Antibody Fv designs against the LexA DNA binding domain-containing protein of Natronincola

Target sequence: MGNGKLSILRAIEKYIRENGFNPTVGEVCRSLSIYSPNKVHSYLNQLEVLGIIEKQEIFQRGAMKITDKGREVIRAYEIIG

Starting Fv, numbered sequentially along each chain (H: heavy, L: light; target residues carry no prefix): VH: QVQLQQSGADLVRPGASVKLSCTASGFDITEDSIHWVKQRPEQGLEWIGRIDPDNGDTKYAPKFQDKATLTADTSSNTAYLQLSSLTSEDTAVYYCGRDGDEASWGQGTTLTVSS VL: DIVMTQSQKLMSTSVGDRVSITCKASQIVENFVAWYQQKPGQSPKPLIYLASRRQTGVPDRFTGSGSGTDFTLTINNVQSDDLADYFCLQDYSSTSTFGAGTKLELK

Predicted complex (target, then binder):
């Protein structure tokens, strides 16, 4: 059972680490084999509300950043898990 | 068999509110987003919004932001569309659906708003 | 909101023909476009998702193509049963939008 929020957060972090820039929502979908972006949008909204990512809605889709709080969450779950 | 069963036709007065239901069988509604679509007589399809029943997240088209409220009850596997301050413009068939590789749409609920 | 434009409102064709229905997005939507068929008095029937993948049970004569902003639904060997309205939908952005529809009728 995957945590949808954690899976998306880890996919974004991995993409940035491997590519040096933020993924689009479509790229997140492909990395997780998700056929509809609606679930991704839902989880991204939740992560933003929690302060784990930041989105710049007025400039472009996929312009999101993992905050320092978000990086700490990823590290904590990797240690526990 | 994946199915979405919608509530029956309704006749309401202007100014009232109505709550339409959409019950899933053959899948758990938390697996996908549930979308709502409006179709006026002999008109095209208008996307109202979607709900993610897993976490309650909603998104609405701007036109419906102050008209529609989407909710879900995961224990009954049912999504709801509430329409407020009804006018004749709200007379339409309303569909619920899931998207993706197993897309499925309900049979539609006819709402008639009569003055 | 992303506008989906179906420039052909009405298309007349004959059984056995090949028909192409177009849809243009106002912004890049990658391949997150679906196609729906709607016959009179019926709910929309899903045909295509991810621009080119057929839903289960959809005949091979329905093919979808395109990416980015330009999308096409092609019906090969049109049958009388294909009389319907056809709608594209983008679900790339957080707000999905339908095209206005294309009505296919037989001559």
């Amino acid at each position: 059972m995957g945590n949808g929020k954690l899976s998306i957060l880890r996919a974004i972090e991995k993409y940035i680490r491997e590519n040096g820039f933020n993924p689009t929502v479509g790229e997140v979908c492909r990395s997780l084999s998700i056929y509809s972006p609606n679930k991704v949008h839902s989880y991204l909204n939740q992560l933003e509300v929690l302060g784990i990512i930041e989105k710049q809605e007025i400039f472009q889709r996929g312009a999101m950043k993992i905050t320092d709080k978000g990086r700490e969450v990823i590290r904590a779950y990797e240690i526990i898990g | 068999q994946v199915q979405l069963q919608q509530s029956g036709a309704d006749l309401v007065r202007p100014g009232a509110s109505v709550k339409l239901s959409c019950t899933a069988s053959g899948f758990d509604i938390t697996e996908d987003s549930i979308h709502w679509v409006k179709q006026r007589p002999e008109q095209g399809l208008e996307w109202i919004g979607r709900i993610d029943p897993d976490n309650g997240d909603t998104k609405y088209a701007p036109k419906f932001q102050d008209k529609a409220t989407l909710t879900a009850d995961t224990s009954s596997n049912t999504a709801y569309l509430q329409l407020s301050s009804l006018t004749s413009e709200d007379t339409a068939v309303y569909y619920c659906g899931r998207d993706g590789d197993e897309a499925s749409w309900g049979q539609g609920t006819t709402l008639t708003v009569s003055s | 909101d992303i506008v989906m434009t179906q420039s052909q409102k009405l298309m007349s064709t004959s059984v056995g023909d090949r028909v192409s229905i177009t849809c243009k997005a106002s912004q890049i939507v990658e391949n997150f476009v679906a196609w729906y068929q709607q016959k009179p008095g019926q709910s929309p029937k899903p045909l295509i998702y991810l621009a080119s993948r057929r839903q289960t049970g959809v005949p091979d004569r329905f093919t979808g193509s395109g990416s980015g902003t330009d999308f096409t639904l092609t019906i090969n060997n049109v049958q009388s049963d294909d009389l319907a309205d056809y709608f594209c939908l983008q679900d790339y952005s957080s707000t999905s939008t339908f095209g206005a529809g294309t009505k296919l009728e037989l001559k």

All structures and binding effects described here are computed predictions, not laboratory measurements.

1. H:Glu31Trp + H:Asp99Asn alters a CDR-H1 residue that grazes Lys39 and a CDR-H3 residue that hydrogen-bonds to Ser36 and Asn38. Predicted affinity is lower, and the starting design remains the parent. The mutant cannot be placed reliably on the target, so its contacts are unknown. Either the bulky indole or the loss of negative charge near Lys39 could be responsible.

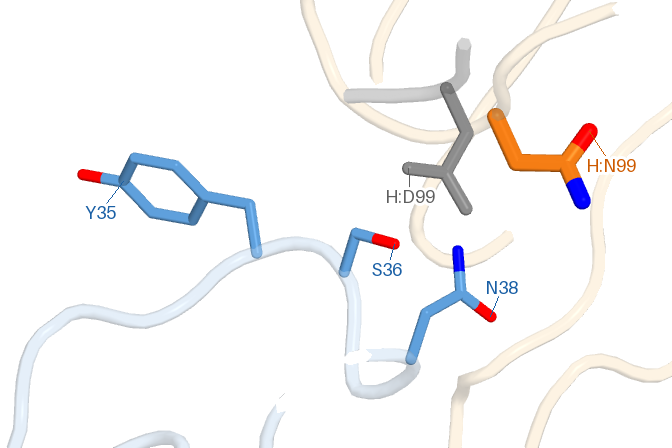
H:Asp99Asn with target Tyr35, Ser36 and Asn38; in close-ups the old side chain is gray, the new one orange and the target blue. These views use one predicted model apiece and draw its polar contacts as dashes; the text goes by what most predictions agree on, which may be fewer bonds.

2. In H:Asp57Tyr + L:Gln27Lys, the CDR-H2 aspartate lies against Ser42 and Asn45 and hydrogen-bonds to Asn45 and Gln46, while the CDR-L1 glutamine makes no lasting contact. Predicted affinity is about the same, so the parent stays. H:Tyr57 keeps the packing without the hydrogen bonds, and L:Lys27 remains uninvolved. The salt bridge to Lys39 passes from H:Asp52 to H:Asp54, which suggests that this acidic loop can rearrange at little cost.

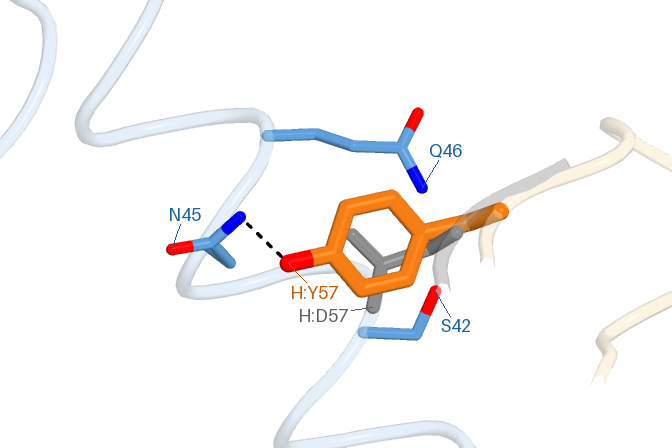
H:Asp57Tyr with target Ser42, Asn45 and Gln46.

3. L:Asp91Glu lengthens a CDR-L3 side chain that only brushes Ser36, Pro37 and Asn38. The mutant has higher predicted affinity and becomes the parent. L:Glu91 still lightly touches Ser36 and Pro37 and forms no new bond. The gain belongs to this substitution, but the contacts do not explain it.

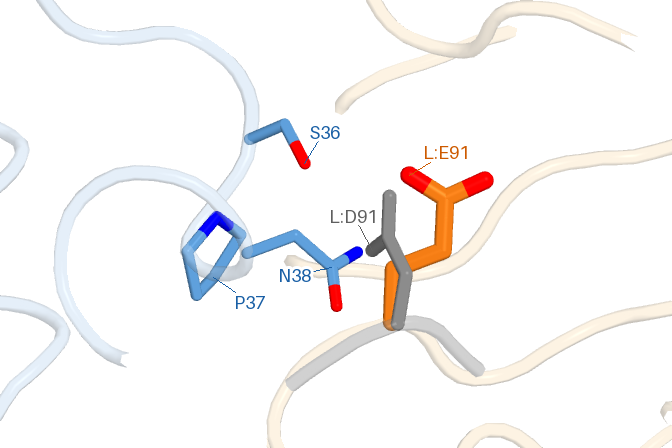
L:Asp91Glu with target Ser36, Pro37 and Asn38.

4. H:Asn55Val + L:Glu30Asp replaces a CDR-H2 asparagine that hydrogen-bonds to Ser42 and rests on Gln46, and a CDR-L1 glutamate that hydrogen-bonds to Thr24 and forms a salt bridge with Arg30. Predicted affinity is higher, and both substitutions are carried forward. H:Val55 packs against Tyr43 and Gln46, while H:Arg50 and H:Asp57 take up hydrogen bonding to Ser42, the latter releasing Gln46. L:Asp30 keeps only the salt bridge. Nonpolar contact with the Tyr43 ring is a plausible source of the gain, though the pair is not separated here.

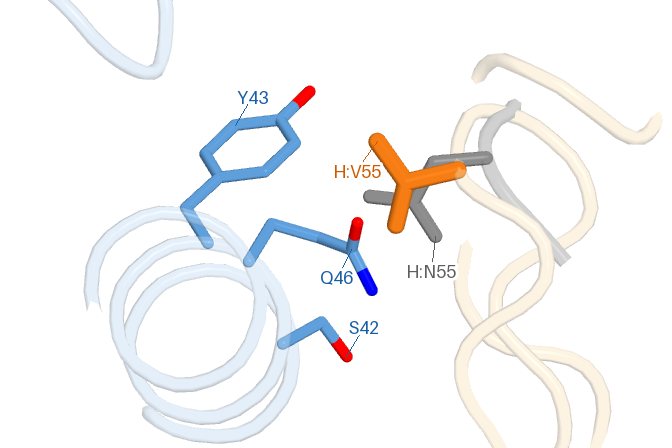
H:Asn55Val with target Ser42, Tyr43 and Gln46.

5. H:Glu31Met + H:Asp101Glu changes the residue at the fringe of Lys39 and a CDR-H3 aspartate that leans on Tyr35. With predicted affinity essentially unchanged, the parent is kept. Both new side chains repeat the old contacts. The charge at H:31 therefore seems dispensable, making its loss a less likely explanation for mutant 1.

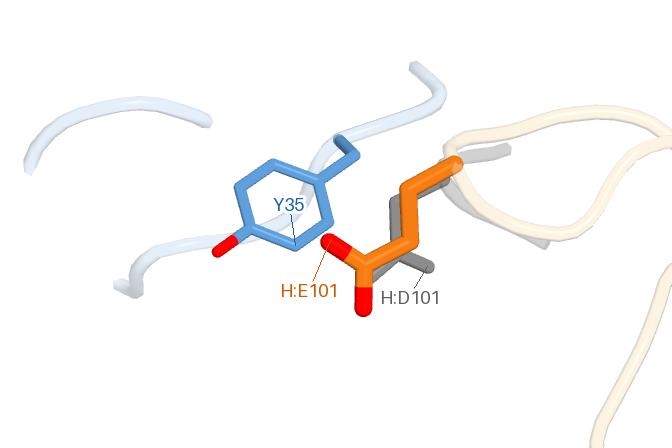
H:Asp101Glu with target Tyr35.

6. H:Asp101Arg reverses the charge of that same neighbor of Tyr35. Predicted affinity hardly moves, and the substitution is not adopted. The arginine also lies against Tyr35. Since aspartate, glutamate and arginine all serve, this contact probably depends on packing more than on charge.

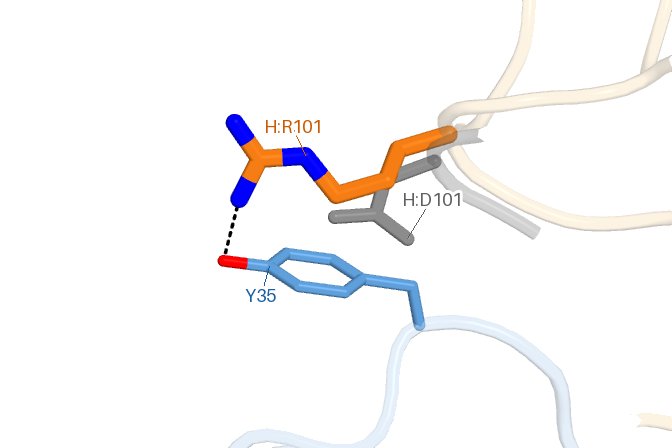
H:Asp101Arg with target Tyr35.

7. H:Asp57Ala + L:Leu50Trp truncates an aspartate that now packs and hydrogen-bonds with Ser42 and Asn45, and enlarges a CDR-L2 leucine that sits on Tyr35. Predicted affinity is much lower; the parent stands. L:Trp50 keeps its packing and adds a hydrogen bond to the Tyr35 backbone, but H:Ala57 only skims Ser42 and Gln46, and the H:Thr30 backbone loses its bond to Lys39. Given that tyrosine was tolerated at H:57, lost packing may matter more than lost charge. The tryptophan could also be shifting the whole Fv.

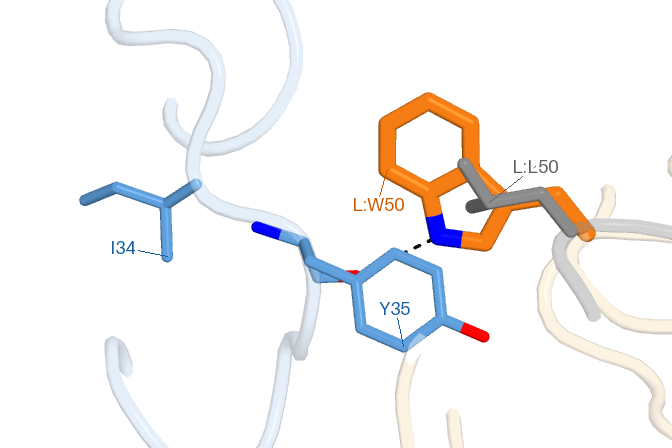
L:Leu50Trp with target Ile34 and Tyr35.

8. H:Asp52Tyr + L:Phe32Tyr involves two well-connected residues. The CDR-H2 aspartate packs against Lys39 and Ser42 and forms a salt bridge with Lys39, and the CDR-L1 phenylalanine covers Gly26, Cys29 and Pro37. Predicted affinity is far lower, and the mutant is dropped. No dependable binding pose emerges. One substitution removes the lysine's charge partner and the other may force a hydroxyl into a snug, largely nonpolar patch; either could account for the loss.

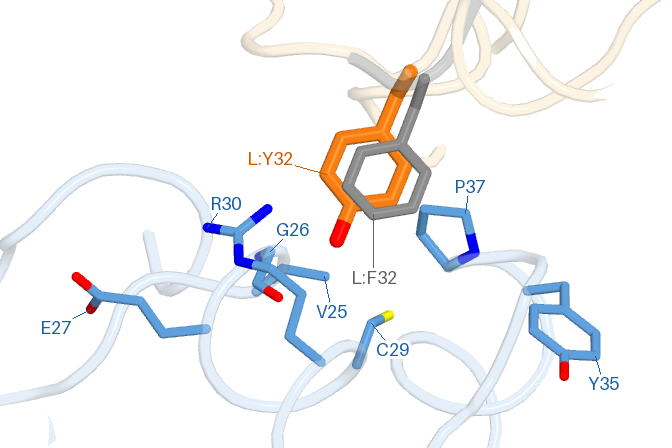
L:Phe32Tyr, laid onto the parent's pose, with target residues including Gly26, Cys29 and Pro37.

9. L:Tyr92Asn + L:Ser93Thr changes adjacent CDR-L3 residues: the tyrosine bonds to His41 through its backbone, and the serine just reaches His41. The result is lower predicted affinity, and neither is kept. The backbone bond survives, and L:Thr93 lightly touches Asn38 and His41. These contacts do not account for the decline, though losing the ring or adding a branched side chain might unsettle the loop.

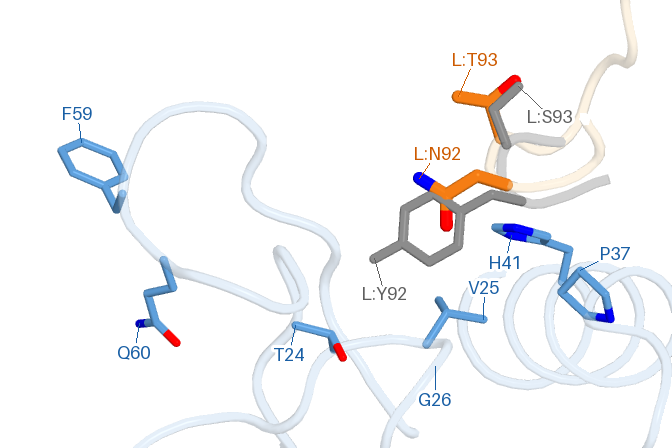
L:Tyr92Asn + L:Ser93Thr with target residues including Pro37, His41 and Phe59.

10. H:Asp54Glu + L:Asp30Thr extends the CDR-H2 aspartate that hydrogen-bonds to Tyr43 and neutralizes the salt-bridge partner of Arg30. Predicted affinity is sharply lower, leaving the parent in place. The mutant's position on the target is too uncertain to assign contacts. Threonine cannot pair with Arg30 as an acid does, and glutamate may overreach Tyr43, but their shares of the loss are unknown.

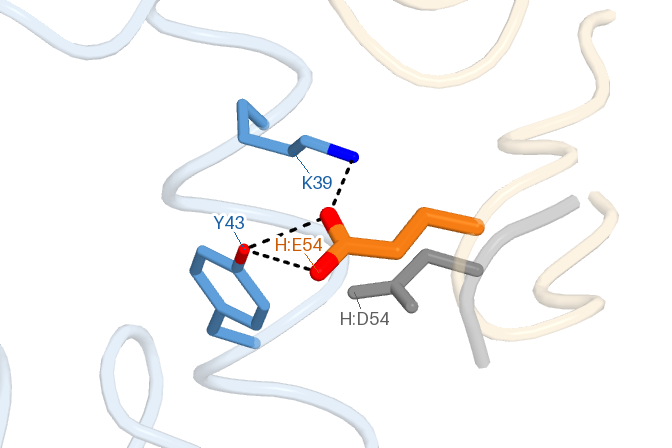
H:Asp54Glu with target Lys39 and Tyr43.

11. H:Asp99Glu + L:Ser94Thr slightly enlarges both the hydrogen-bond partner of Ser36 and Asn38 and a CDR-L3 serine lying against His41. Predicted affinity is similar, so the parent continues. H:Glu99 preserves both bonds and adds packing on the same residues, while L:Thr94 stays on His41. Each site appears to have room for another carbon, with no evident benefit.

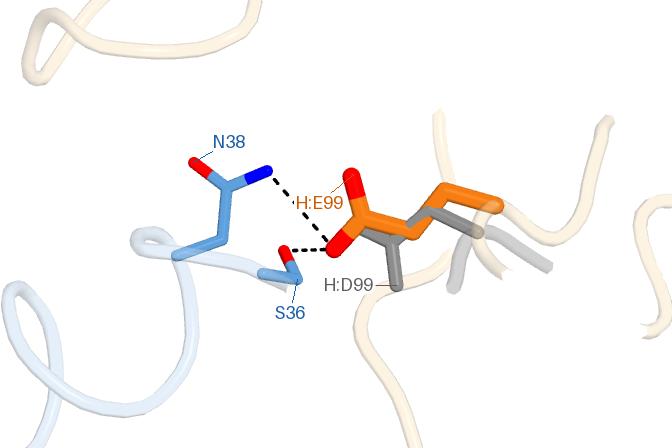
H:Asp99Glu with target Ser36 and Asn38.

12. H:Arg50Asn + H:Asp101Trp shortens a CDR-H2 arginine that packs on Asn38 and hydrogen-bonds to Ser42, and puts an indole in place of the aspartate on Tyr35. Predicted affinity is much lower, and the pair is discarded. H:Asn50 bonds to Asn38 but no longer reaches Ser42, and H:Trp101 merely grazes Ser33, Ile34 and Tyr35. Both sites lose packing. The earlier tolerance at H:101 need not extend to a large rigid ring, so the arginine's loss cannot be singled out.

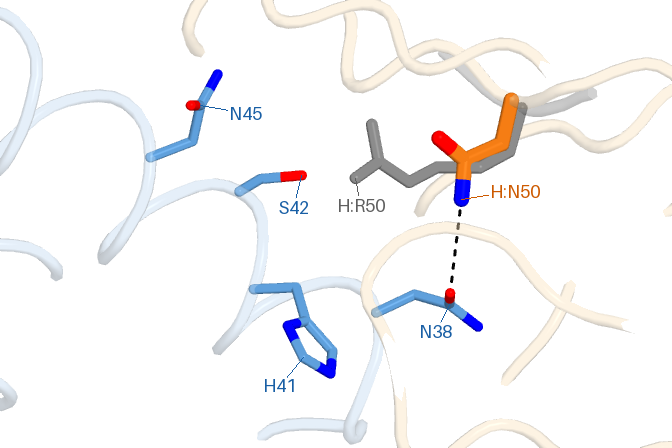
H:Arg50Asn with target Asn38, His41, Ser42 and Asn45.

13. H:Ser33Thr + L:Ser96Pro replaces two serines at the edge of contact, one in CDR-H1 near Asn38 and Lys39, the other in CDR-L3 near Asn38. Predicted affinity is higher, making this the new parent. H:Thr33 packs against Asn38 and Lys39 and hydrogen-bonds to Ser36, while L:Pro96 and H:His35 also close on Asn38. New backbone bonds link H:Asp32 to Lys39 and L:Ser93 to Asn38, although some side-chain bonds to Ser42 and Asn38 disappear. Together the substitutions probably fill slack space around Asn38.

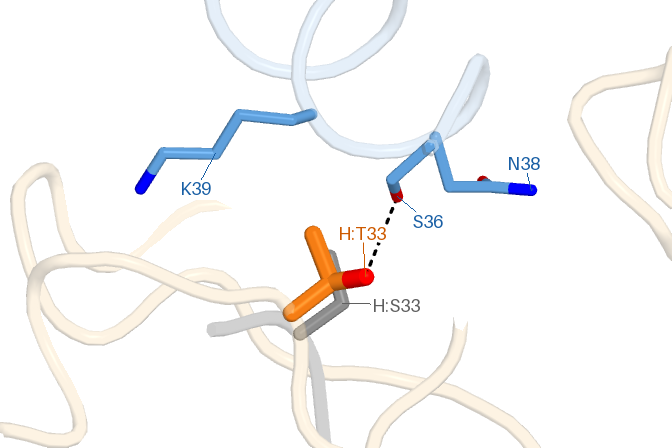
H:Ser33Thr with target Ser36, Asn38 and Lys39.

14. L:Asp30Glu restores the original glutamate in place of the aspartate paired with Arg30. There is no appreciable change in predicted affinity, and the aspartate stays. The glutamate holds the salt bridge and regains the hydrogen bond to Thr24, which evidently adds little. Either acid seems adequate, pointing to H:Val55 as the likelier contributor in mutant 4.

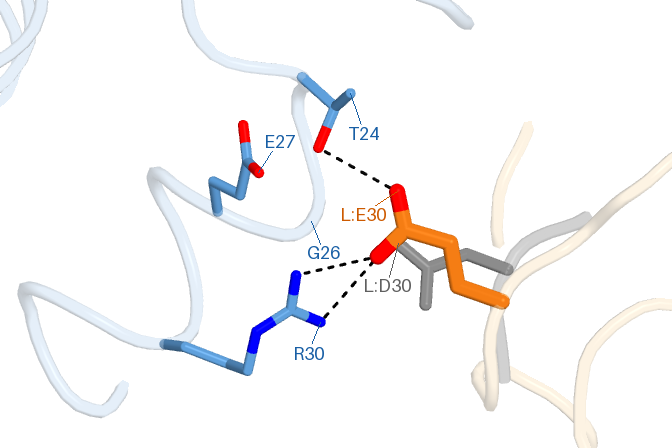
L:Asp30Glu with target Thr24, Gly26, Glu27 and Arg30.

15. H:Thr33Ile removes the hydroxyl that bonds to Ser36 from a residue packed against Asn38 and Lys39. Predicted affinity stays level, and threonine is retained. Isoleucine preserves the packing but loses that bond, along with the H:Asp32 bond to Lys39 and the packing of H:Arg50 on Asn38. Branched bulk may matter more here than the hydroxyl.

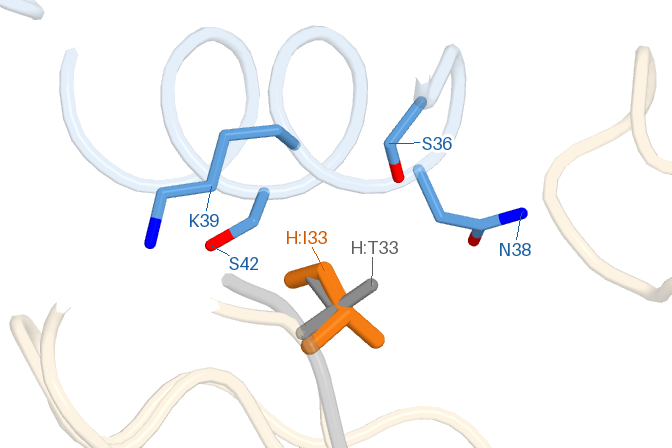
H:Thr33Ile with target Ser36, Asn38, Lys39 and Ser42.

The best design is mutant 13, carrying H:Ser33Thr + H:Asn55Val + L:Glu30Asp + L:Asp91Glu + L:Ser96Pro. Its predicted affinity is much higher than that of the starting Fv, and its interface is modelled with moderate confidence.

Final sequence: VH: QVQLQQSGADLVRPGASVKLSCTASGFDITEDTIHWVKQRPEQGLEWIGRIDPDVGDTKYAPKFQDKATLTADTSSNTAYLQLSSLTSEDTAVYYCGRDGDEASWGQGTTLTVSS VL: DIVMTQSQKLMSTSVGDRVSITCKASQIVDNFVAWYQQKPGQSPKPLIYLASRRQTGVPDRFTGSGSGTDFTLTINNVQSDDLADYFCLQEYSSTPTFGAGTKLELK

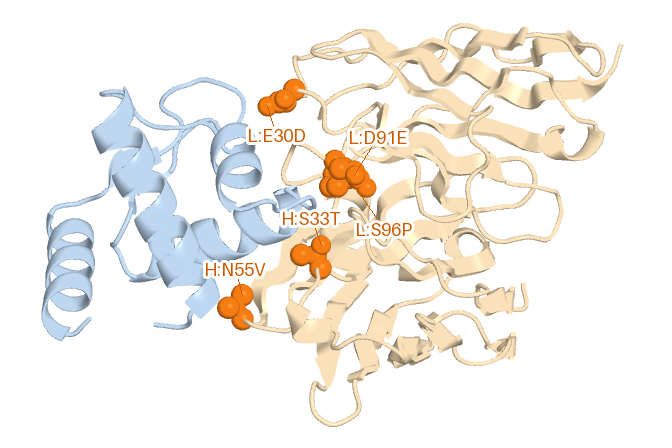
The final complex, with the target pale blue, the binder pale orange and side chains that differ from the start as orange spheres.

The predictions favor a close fit along the target helix from Pro37 to Gln46. Around Asn38, that means threonine or isoleucine at H:33, proline at L:96 and the long H:Arg50. Further along, they favor valine at H:55 against Tyr43 and Gln46, and a side chain at H:57 large enough to meet Ser42 and Asn45. Acids suit H:52 opposite Lys39, H:54 at Tyr43, H:99 at Ser36 and L:30 opposite Arg30. Glutamate is preferred at L:91, for unclear reasons.

L:Phe32 covers Gly26, Cys29 and Pro37, while the CDR-L3 backbone holds His41 and L:Tyr92 packs on Phe59 in the final model. Tyr35 is met by L:Tyr49, L:Leu50 and H:101, where either charge is accepted.

The predictions argue against removing the acids facing Lys39 and Arg30, lengthening H:Asp54, shrinking H:50, H:57 or L:92, and putting larger aromatics at H:31, H:52, H:101, L:32 or L:50. Each of these warnings comes from a double mutant, so none is established for a single substitution.